# Substitutions in a minibinder against ribosomal protein uL11

The target was large ribosomal subunit protein uL11 from Metamycoplasma arthritidis.

Target sequence: MAKEIVRKAKLQFPAGQAKPGPALAGVGINMPEFTKAFNDQTRDRGQEPVPVLITVYKDKSFEFKLFTSPTAYKLTQIAKIKKGSSKANKEKVATITLDQLKEIAEYKLPDLNTNNIDSAMRQIAGTAKQMGIEIEGYAEWLKKGTN

Starting binder sequence: GSSSFFALIARAYLRRQLRRAQREAARIERGEIGLDEFLERSAGEDGAPWDDAMFFMTQFVQHAGEFDSPELRRLAADFREVYERFQALQLRPQ

Co-folded model of the target and the binder:
């Protein structure tokens, strides 16, 4: 029998470090059961933020789906590692390479609605540019017709 | 220290994310889109880099009071308000 869904909630916790709090308490599920399951399933992801979609059923049982870390998080992590990040004017704050863009795109691919790495790279590049992050070699990459 | 984190992010982008989150909250409050449908969108899908917006909302809420500029303090307050709107939407009775 398909259980009737009462609520969906999307939260975000550091990997391995979900804990009770006001946002989780309001969802209406067994908090120790959720935090143990979440923490067990994310223990190999360091301390990165993990988005989670929780589905709550009428009988108060639940399921949850984990996502890859937010694109903005990965972009700031990569940009912080790159030495020589420019303190740009108000629109440019860092620079990354095309290889780093591809790495993030490959990481995010399971969460995107495409299985095309070039399309994923264009989506991630759009976010990066809005954040003020330049991508070395991106304009030339686009001109090679891999759009 | 959270000011070094926000130094990696253009202010115009933070303002854009705020306005987008405010518009989405209003649309859900008015019933123009369903909350469940909105929450299921992944990052990078059209109209819903939700996971990124949630990330920034949580960073601003967690680091409120640590900012050293009036602009960041105003952004933090505005992000806190929209974050509370989304939490209320997720907790509404049926």
């Amino acid at each position: 029998m398909a259980k009737e869904i009462v609520r969906k909630a999307k939260l975000q916790f550091p990997a391995g470090q979900a804990k009770p709090g006001p946002a989780l308490a309001g969802v209406g599920i067994n908090m120790p059961e959720f935090t143990k399951a979440f923490n067990d399933q994310t223990r190999d992801r360091g301390q990165e933020p993990v988005p989670v979609l929780i589905t709550v059923y009428k009988d108060k049982s639940f399921e949850f789906k984990l996502f890859t870390s937010p694109t903005a998080y990965k972009l700031t992590q990569i940009a912080k590692i790159k030495k020589g990040s420019s303190k740009a004017n108000k629109e440019k704050v860092a620079t990354i390479t095309l290889d780093q863009l591809k790495e993030i795109a490959e990481y995010k691919l399971p969460d995107l609605n495409t299985n095309n790495i070039d399309s994923a790279m264009r989506q991630i590049a759009g976010t990066a540019k809005q954040m003020g992050i330049e991508i070395e070699g991106y304009a030339e990459w686009l001109k090679k017709g891999t759009n | 220290g959270s000011s070094s984190f926000f130094a990696l992010i253009a202010r115009a982008y933070l303002r854009r994310q705020l306005r987008r989150a405010q518009r989405e909250a209003a649309r859900i409050e008015r019933g123009e889109i369903g909350l469940d449908e909105f929450l299921e969108r992944s990052a990078g899908e059209d109209g819903a880099p939700w996971d990124d917006a949630m990330f920034f909302m949580t960073q601003f809420v967690q680091h409120a009071g640590e900012f050293d500029s009036p602009e960041l303090r105003r952004l933090a307050a505005d992000f806190r308000e929209v974050y509370e709107r989304f939490q209320a939407l997720q907790l509404r009775p049926q």

All structures and changes in binding were computed, and none was checked by experiment.

## Round 1: Tyr13Phe

Predicted binding after Tyr13Phe remained comparable, so the starting sequence stayed the working design. In the binder's second helix, tyrosine had rested against target Gln130 and Met131. Phenylalanine kept both contacts and added target Ala72 and Thr127, suggesting that the hydroxyl was dispensable.

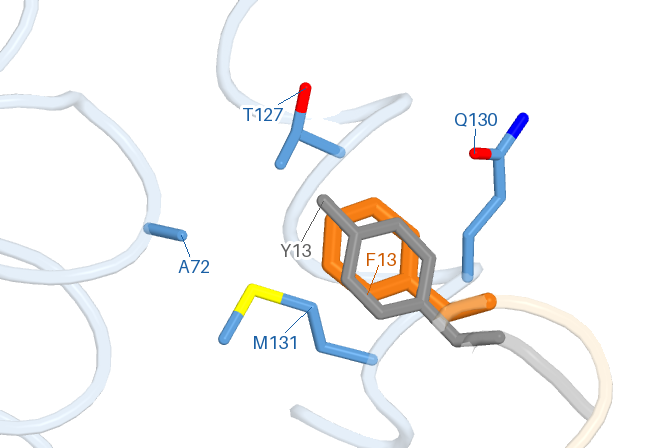
Tyr13Phe is shown with the old side chain gray, the new one orange, and target Ala72, Thr127, Gln130 and Met131 blue. Here and below, any dashes link polar atoms that lie close in one sampled model; the text follows the consensus of the predictions, so the two can differ.

## Round 2: Glu40Met

Glu40Met was modelled as probably neutral and was not kept. In the binder's third helix, glutamate had lain against target Lys8 and formed a salt bridge with it, whereas uncharged methionine only grazed that lysine. The charge pair apparently contributed little by itself.

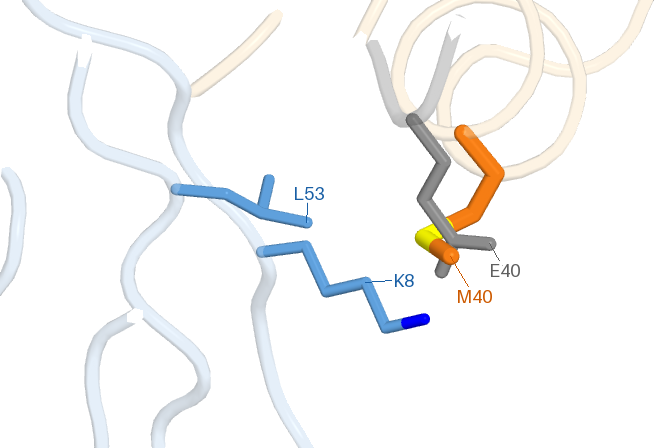
Glu40Met is shown beside target Lys8 and Leu53.

## Round 3: Gln17His

With Gln17His, the computed hold on the target was neither tighter nor looser, and glutamine stayed. Neither residue at this second-helix position touched the target consistently. Elsewhere, the backbone of binder Phe55 gained a hydrogen bond to target Gln12, while binder Asp52 lost its packing against target Thr71.

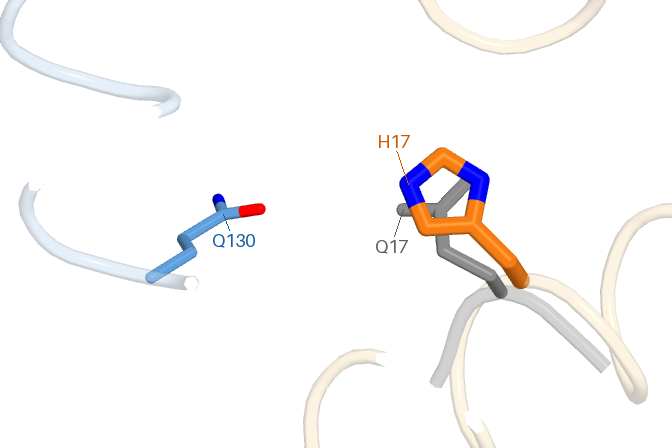
Gln17His is shown near target Gln130.

## Round 4: Tyr13Arg

The prediction for Tyr13Arg was unfavorable, and it was discarded. Arginine hydrogen-bonded to the backbone of target Lys129 and touched target Met131 and Gly132, but gave up tyrosine's contact with target Gln130. Binder Ala10 also lost its backbone hydrogen bond to target Met131, and binder Leu8 left target Lys80. A flexible, charged chain probably suited this patch less than an aromatic ring.

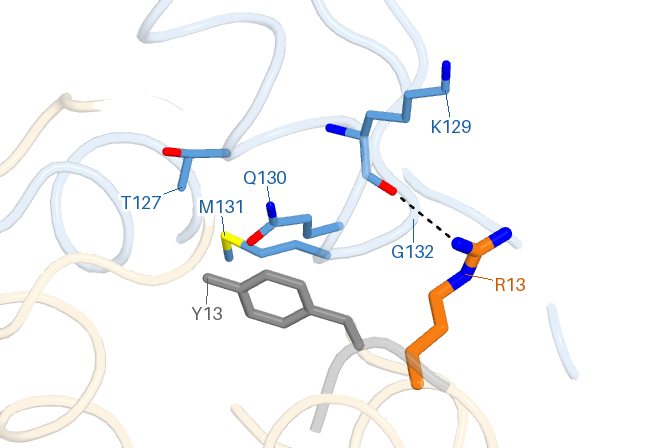
Tyr13Arg is shown with target Lys129, Gln130, Met131 and Gly132.

## Round 5: Tyr13Trp

Modelled binding remained comparable after Tyr13Trp, so tyrosine was retained. Tryptophan preserved the contacts with target Gln130 and Met131 and reached target Ala72, although binder Leu8, Asp52 and Gln90 lost contacts. The site seemed to accept aromatic rings generally, without rewarding extra size.

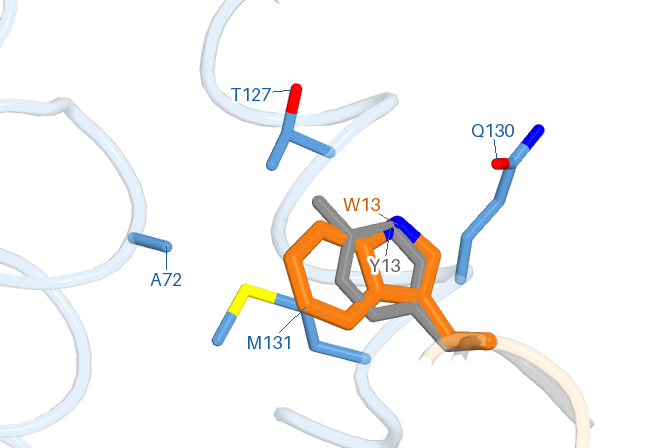
Tyr13Trp is shown among target Ala72, Thr127, Gln130 and Met131.

## Round 6: Ala10Ser

Ala10Ser gave a better predicted binder and entered the working design. In the loop after the binder's first helix, serine kept alanine's backbone-to-backbone hydrogen bond with target Met131 and also nestled against that residue. This closer fit may have outweighed the packing lost between binder Leu8 and target Lys80, and between binder Asp52 and target Thr71.

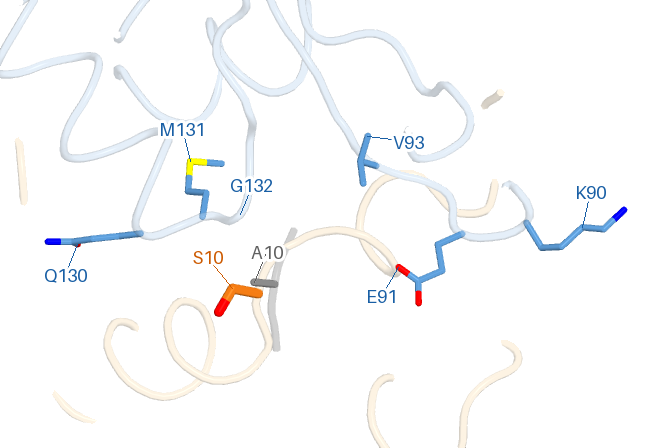
Ala10Ser is shown with target Val93, Gln130, Met131 and Gly132.

## Round 7: Gln62Glu

Gln62Glu left the predicted hold about where Ala10Ser had put it and was not adopted. Neither side chain at this position in the binder's fourth helix made lasting contact with the target, so the added negative charge presumably had no partner there.

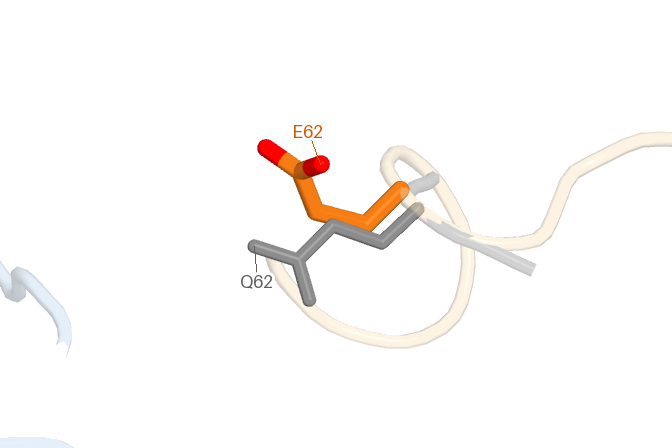
Gln62Glu is shown with no target residue near enough to draw.

## Round 8: Leu91Ala

The computed effect of Leu91Ala was favorable, and it joined Ala10Ser in the working design. Both leucine and alanine, in the binder's C-terminal loop, touched target Gly26. Neighboring binder Arg92 exchanged a backbone hydrogen bond to target Arg7 for packing against it, and gained a backbone-to-backbone hydrogen bond with target Gly26. The smaller side chain may have let the loop settle closer, although binder Met54 lost contact with target Gln12.

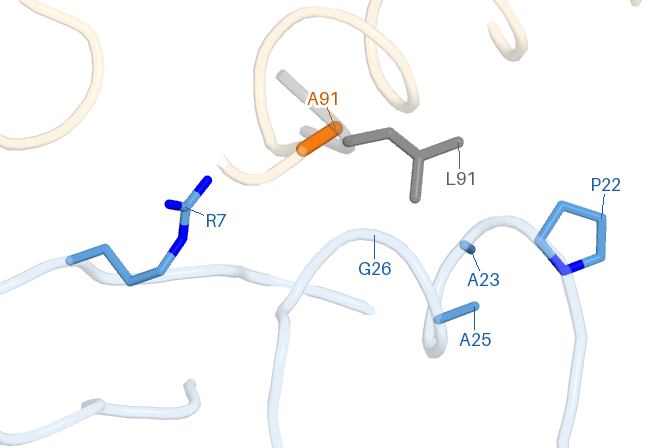
Leu91Ala is shown beside target Arg7, Pro22, Ala23 and Gly26.

## Round 9: Ala43Leu

Expected binding after Ala43Leu remained comparable, and the working design was unchanged. Alanine in the binder's third helix had touched target Leu53 and Phe67, while leucine touched only the former. Binder Asp36, Leu39 and Glu40 also lost contacts along target Lys8 and Ala9, so the extra nonpolar bulk seemed to bring no better fit.

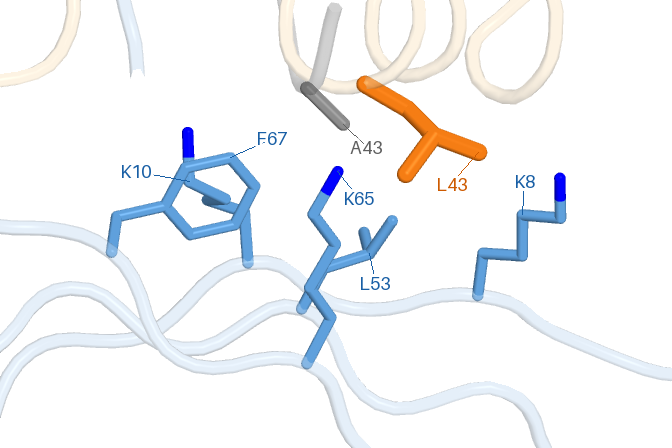
Ala43Leu is shown with target Lys8, Lys10, Leu53 and Phe67.

## Round 10: Gln90Met

Gln90Met was predicted to make a far worse binder and was dropped. Glutamine in the binder's fifth helix had lain against target Ala9 and hydrogen-bonded to the backbone of target Lys10. With methionine, the binder shifted on the target: the new residue touched target Ser119 and Gln123, and its backbone bonded to target Ser119 and Arg122. Binder Gln87, Ala91 and Arg92 lost their packing against target Ala23, Gly26 and Arg7, respectively. The glutamine amide had probably anchored this end of the binder.

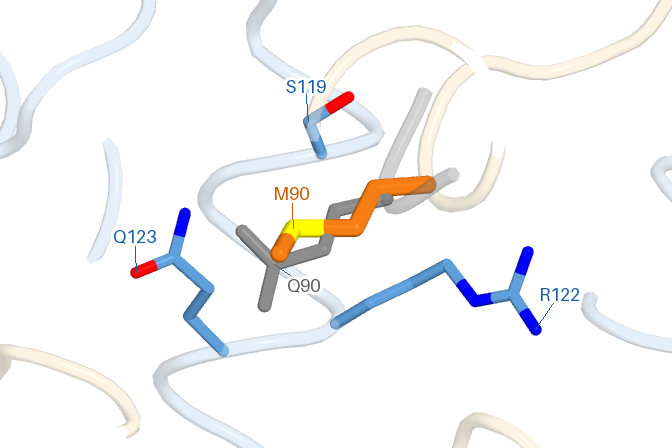
Gln90Met is shown near target Ser119, Arg122 and Gln123, with the old binder overlaid on the new pose.

## Round 11: Ser10Thr

Ser10Thr neither tightened nor loosened the modelled hold, so serine stayed. Threonine preserved serine's packing and backbone bond with target Met131 and added a hydrogen bond to the backbone of target Gln130, while binder Arg92 lost its packing against target Arg7. Either small hydroxyl-bearing residue appeared to suit this loop.

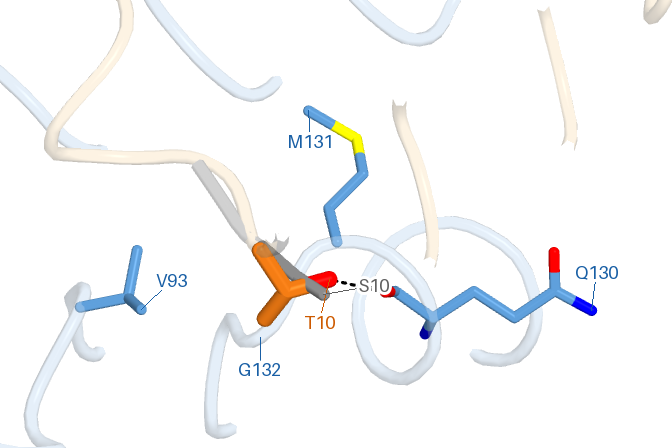
Ser10Thr is shown beside target Val93, Gln130, Met131 and Gly132.

## Round 12: Gln90Leu

The prediction for Gln90Leu was strongly unfavorable, and glutamine was again retained. Leucine lost the contacts with target Ala9 and Lys10 and found no stable replacement. Binder Asp36 and Glu40 lost their polar links to target Lys8, and binder Ala91 left target Gly26, though binder Met54 regained target Gln12. Like methionine, leucine lacked an amide to bond with the target strand's backbone, a likely reason for both large losses.

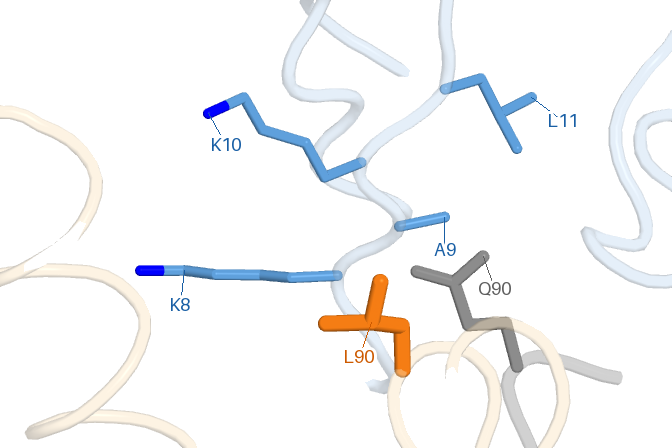
Gln90Leu is shown with target Lys8, Ala9, Lys10 and Leu11.

## Round 13: Gln87Trp

Predicted binding deteriorated sharply after Gln87Trp, which was set aside. Both residues touched target Ala23 from the binder's fifth helix. However, binder Arg92 lost its packing against target Arg7 and its bond to target Gly26, and binder Asp36 lost its bond to the backbone of target Lys8. The bulky indole may have unsettled the nearby loop, at a cost that new contacts from binder Met54 and Phe55 to target Gln12 did not cover.

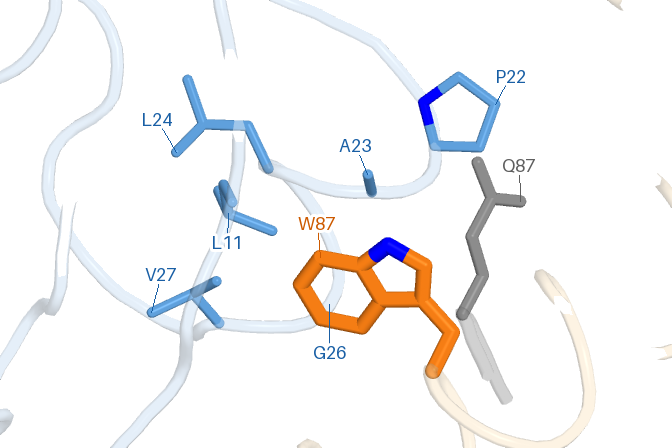
Gln87Trp is shown near target Leu11, Pro22, Ala23, Gly26 and Val27.

## Round 14: Gly44Ala

Gly44Ala was modelled as a better binder and was carried forward. Glycine in the binder's third helix had only brushed target Asp111, and alanine only brushed target Asn113, so direct contact did not explain the gain. Binder Leu39 gained packing against target Lys10, and binder Met54 against target Lys10 and Leu11, while binder Ser42 lost a backbone hydrogen bond to that lysine. Alanine's greater helix propensity may have steadied the segment.

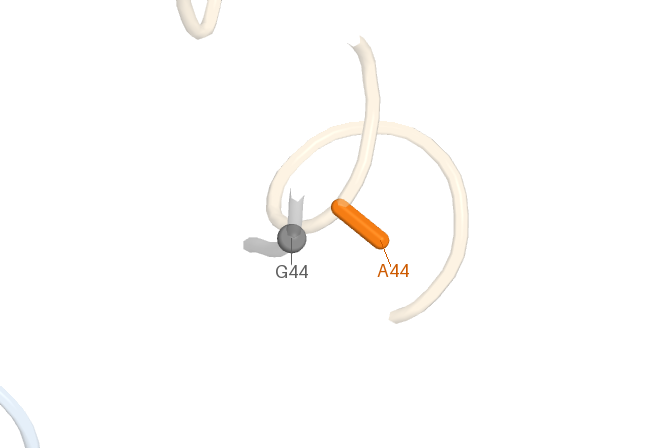
Gly44Ala is shown with no target residue close enough to include.

## Round 15: Phe55Tyr

With Phe55Tyr, the computed hold was essentially unchanged, and phenylalanine stayed. From the binder's fourth helix, either ring sat against target Pro49, Pro70, Ala72 and Tyr73. The hydroxyl added no evident interaction, and binder Arg92 lost contact with target Gly28.

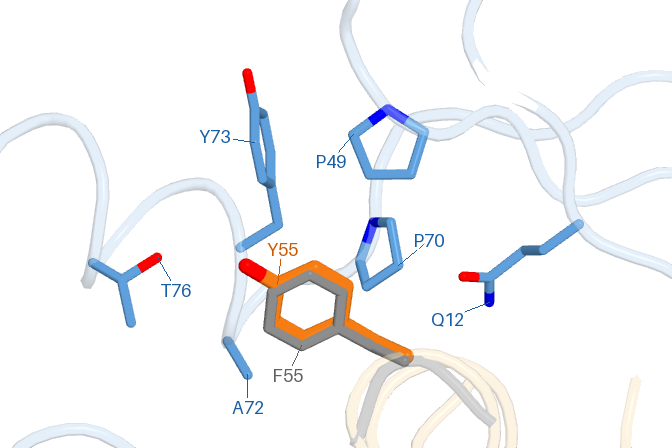
Phe55Tyr is shown among target Pro49, Pro70, Ala72 and Tyr73.

## Ala10Ser/Gly44Ala/Leu91Ala

The best design carried Ala10Ser/Gly44Ala/Leu91Ala. It was predicted to bind far better than the starting design, with a confidently modelled interface.

Final binder sequence: GSSSFFALISRAYLRRQLRRAQREAARIERGEIGLDEFLERSAAEDGAPWDDAMFFMTQFVQHAGEFDSPELRRLAADFREVYERFQALQARPQ

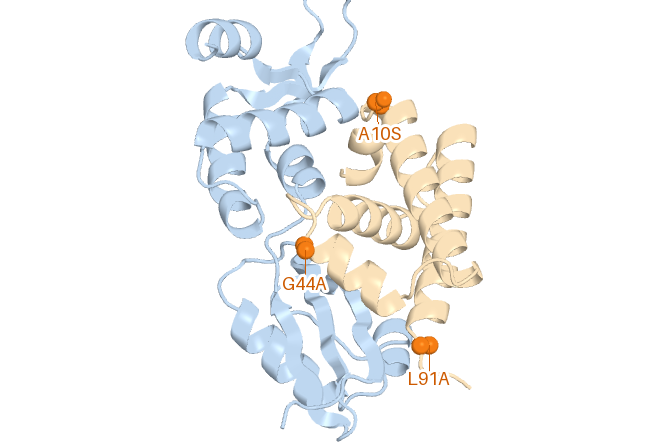
The final complex is shown with the target pale blue, the binder pale orange, and the Ala10Ser/Gly44Ala/Leu91Ala side chains as orange spheres.

## What the predictions favored against uL11

Around target Gln130 and Met131, the predictions favored serine or threonine at binder position 10 and an aromatic ring at 13. At the binder's other end, they favored Gln90 bonding to the backbone of target Lys10, glutamine over tryptophan at 87, and a small residue at 91 beside target Gly26. Alanine was preferred to glycine at binder position 44, possibly for helix stability.

In the middle of the final interface, binder Asp51 formed a salt bridge with target Lys10, binder Asp52 bonded to the backbone of target Thr71 and Ala72, and the ring at binder position 55 covered target Pro49, Pro70 and Tyr73. Binder Phe5, Leu8, Leu39 and Met54 supplied further nonpolar packing. Of these positions, only 55 was varied, so the needs of the others were inferred from contacts alone.

The predictions argued most strongly against methionine or leucine at binder position 90 and a bulky ring at 87, and also against arginine at 13. Extra bulk at binder positions 13 and 43 brought no predicted benefit, nor did the substitutions at 17 and 62, which lacked stable target contacts.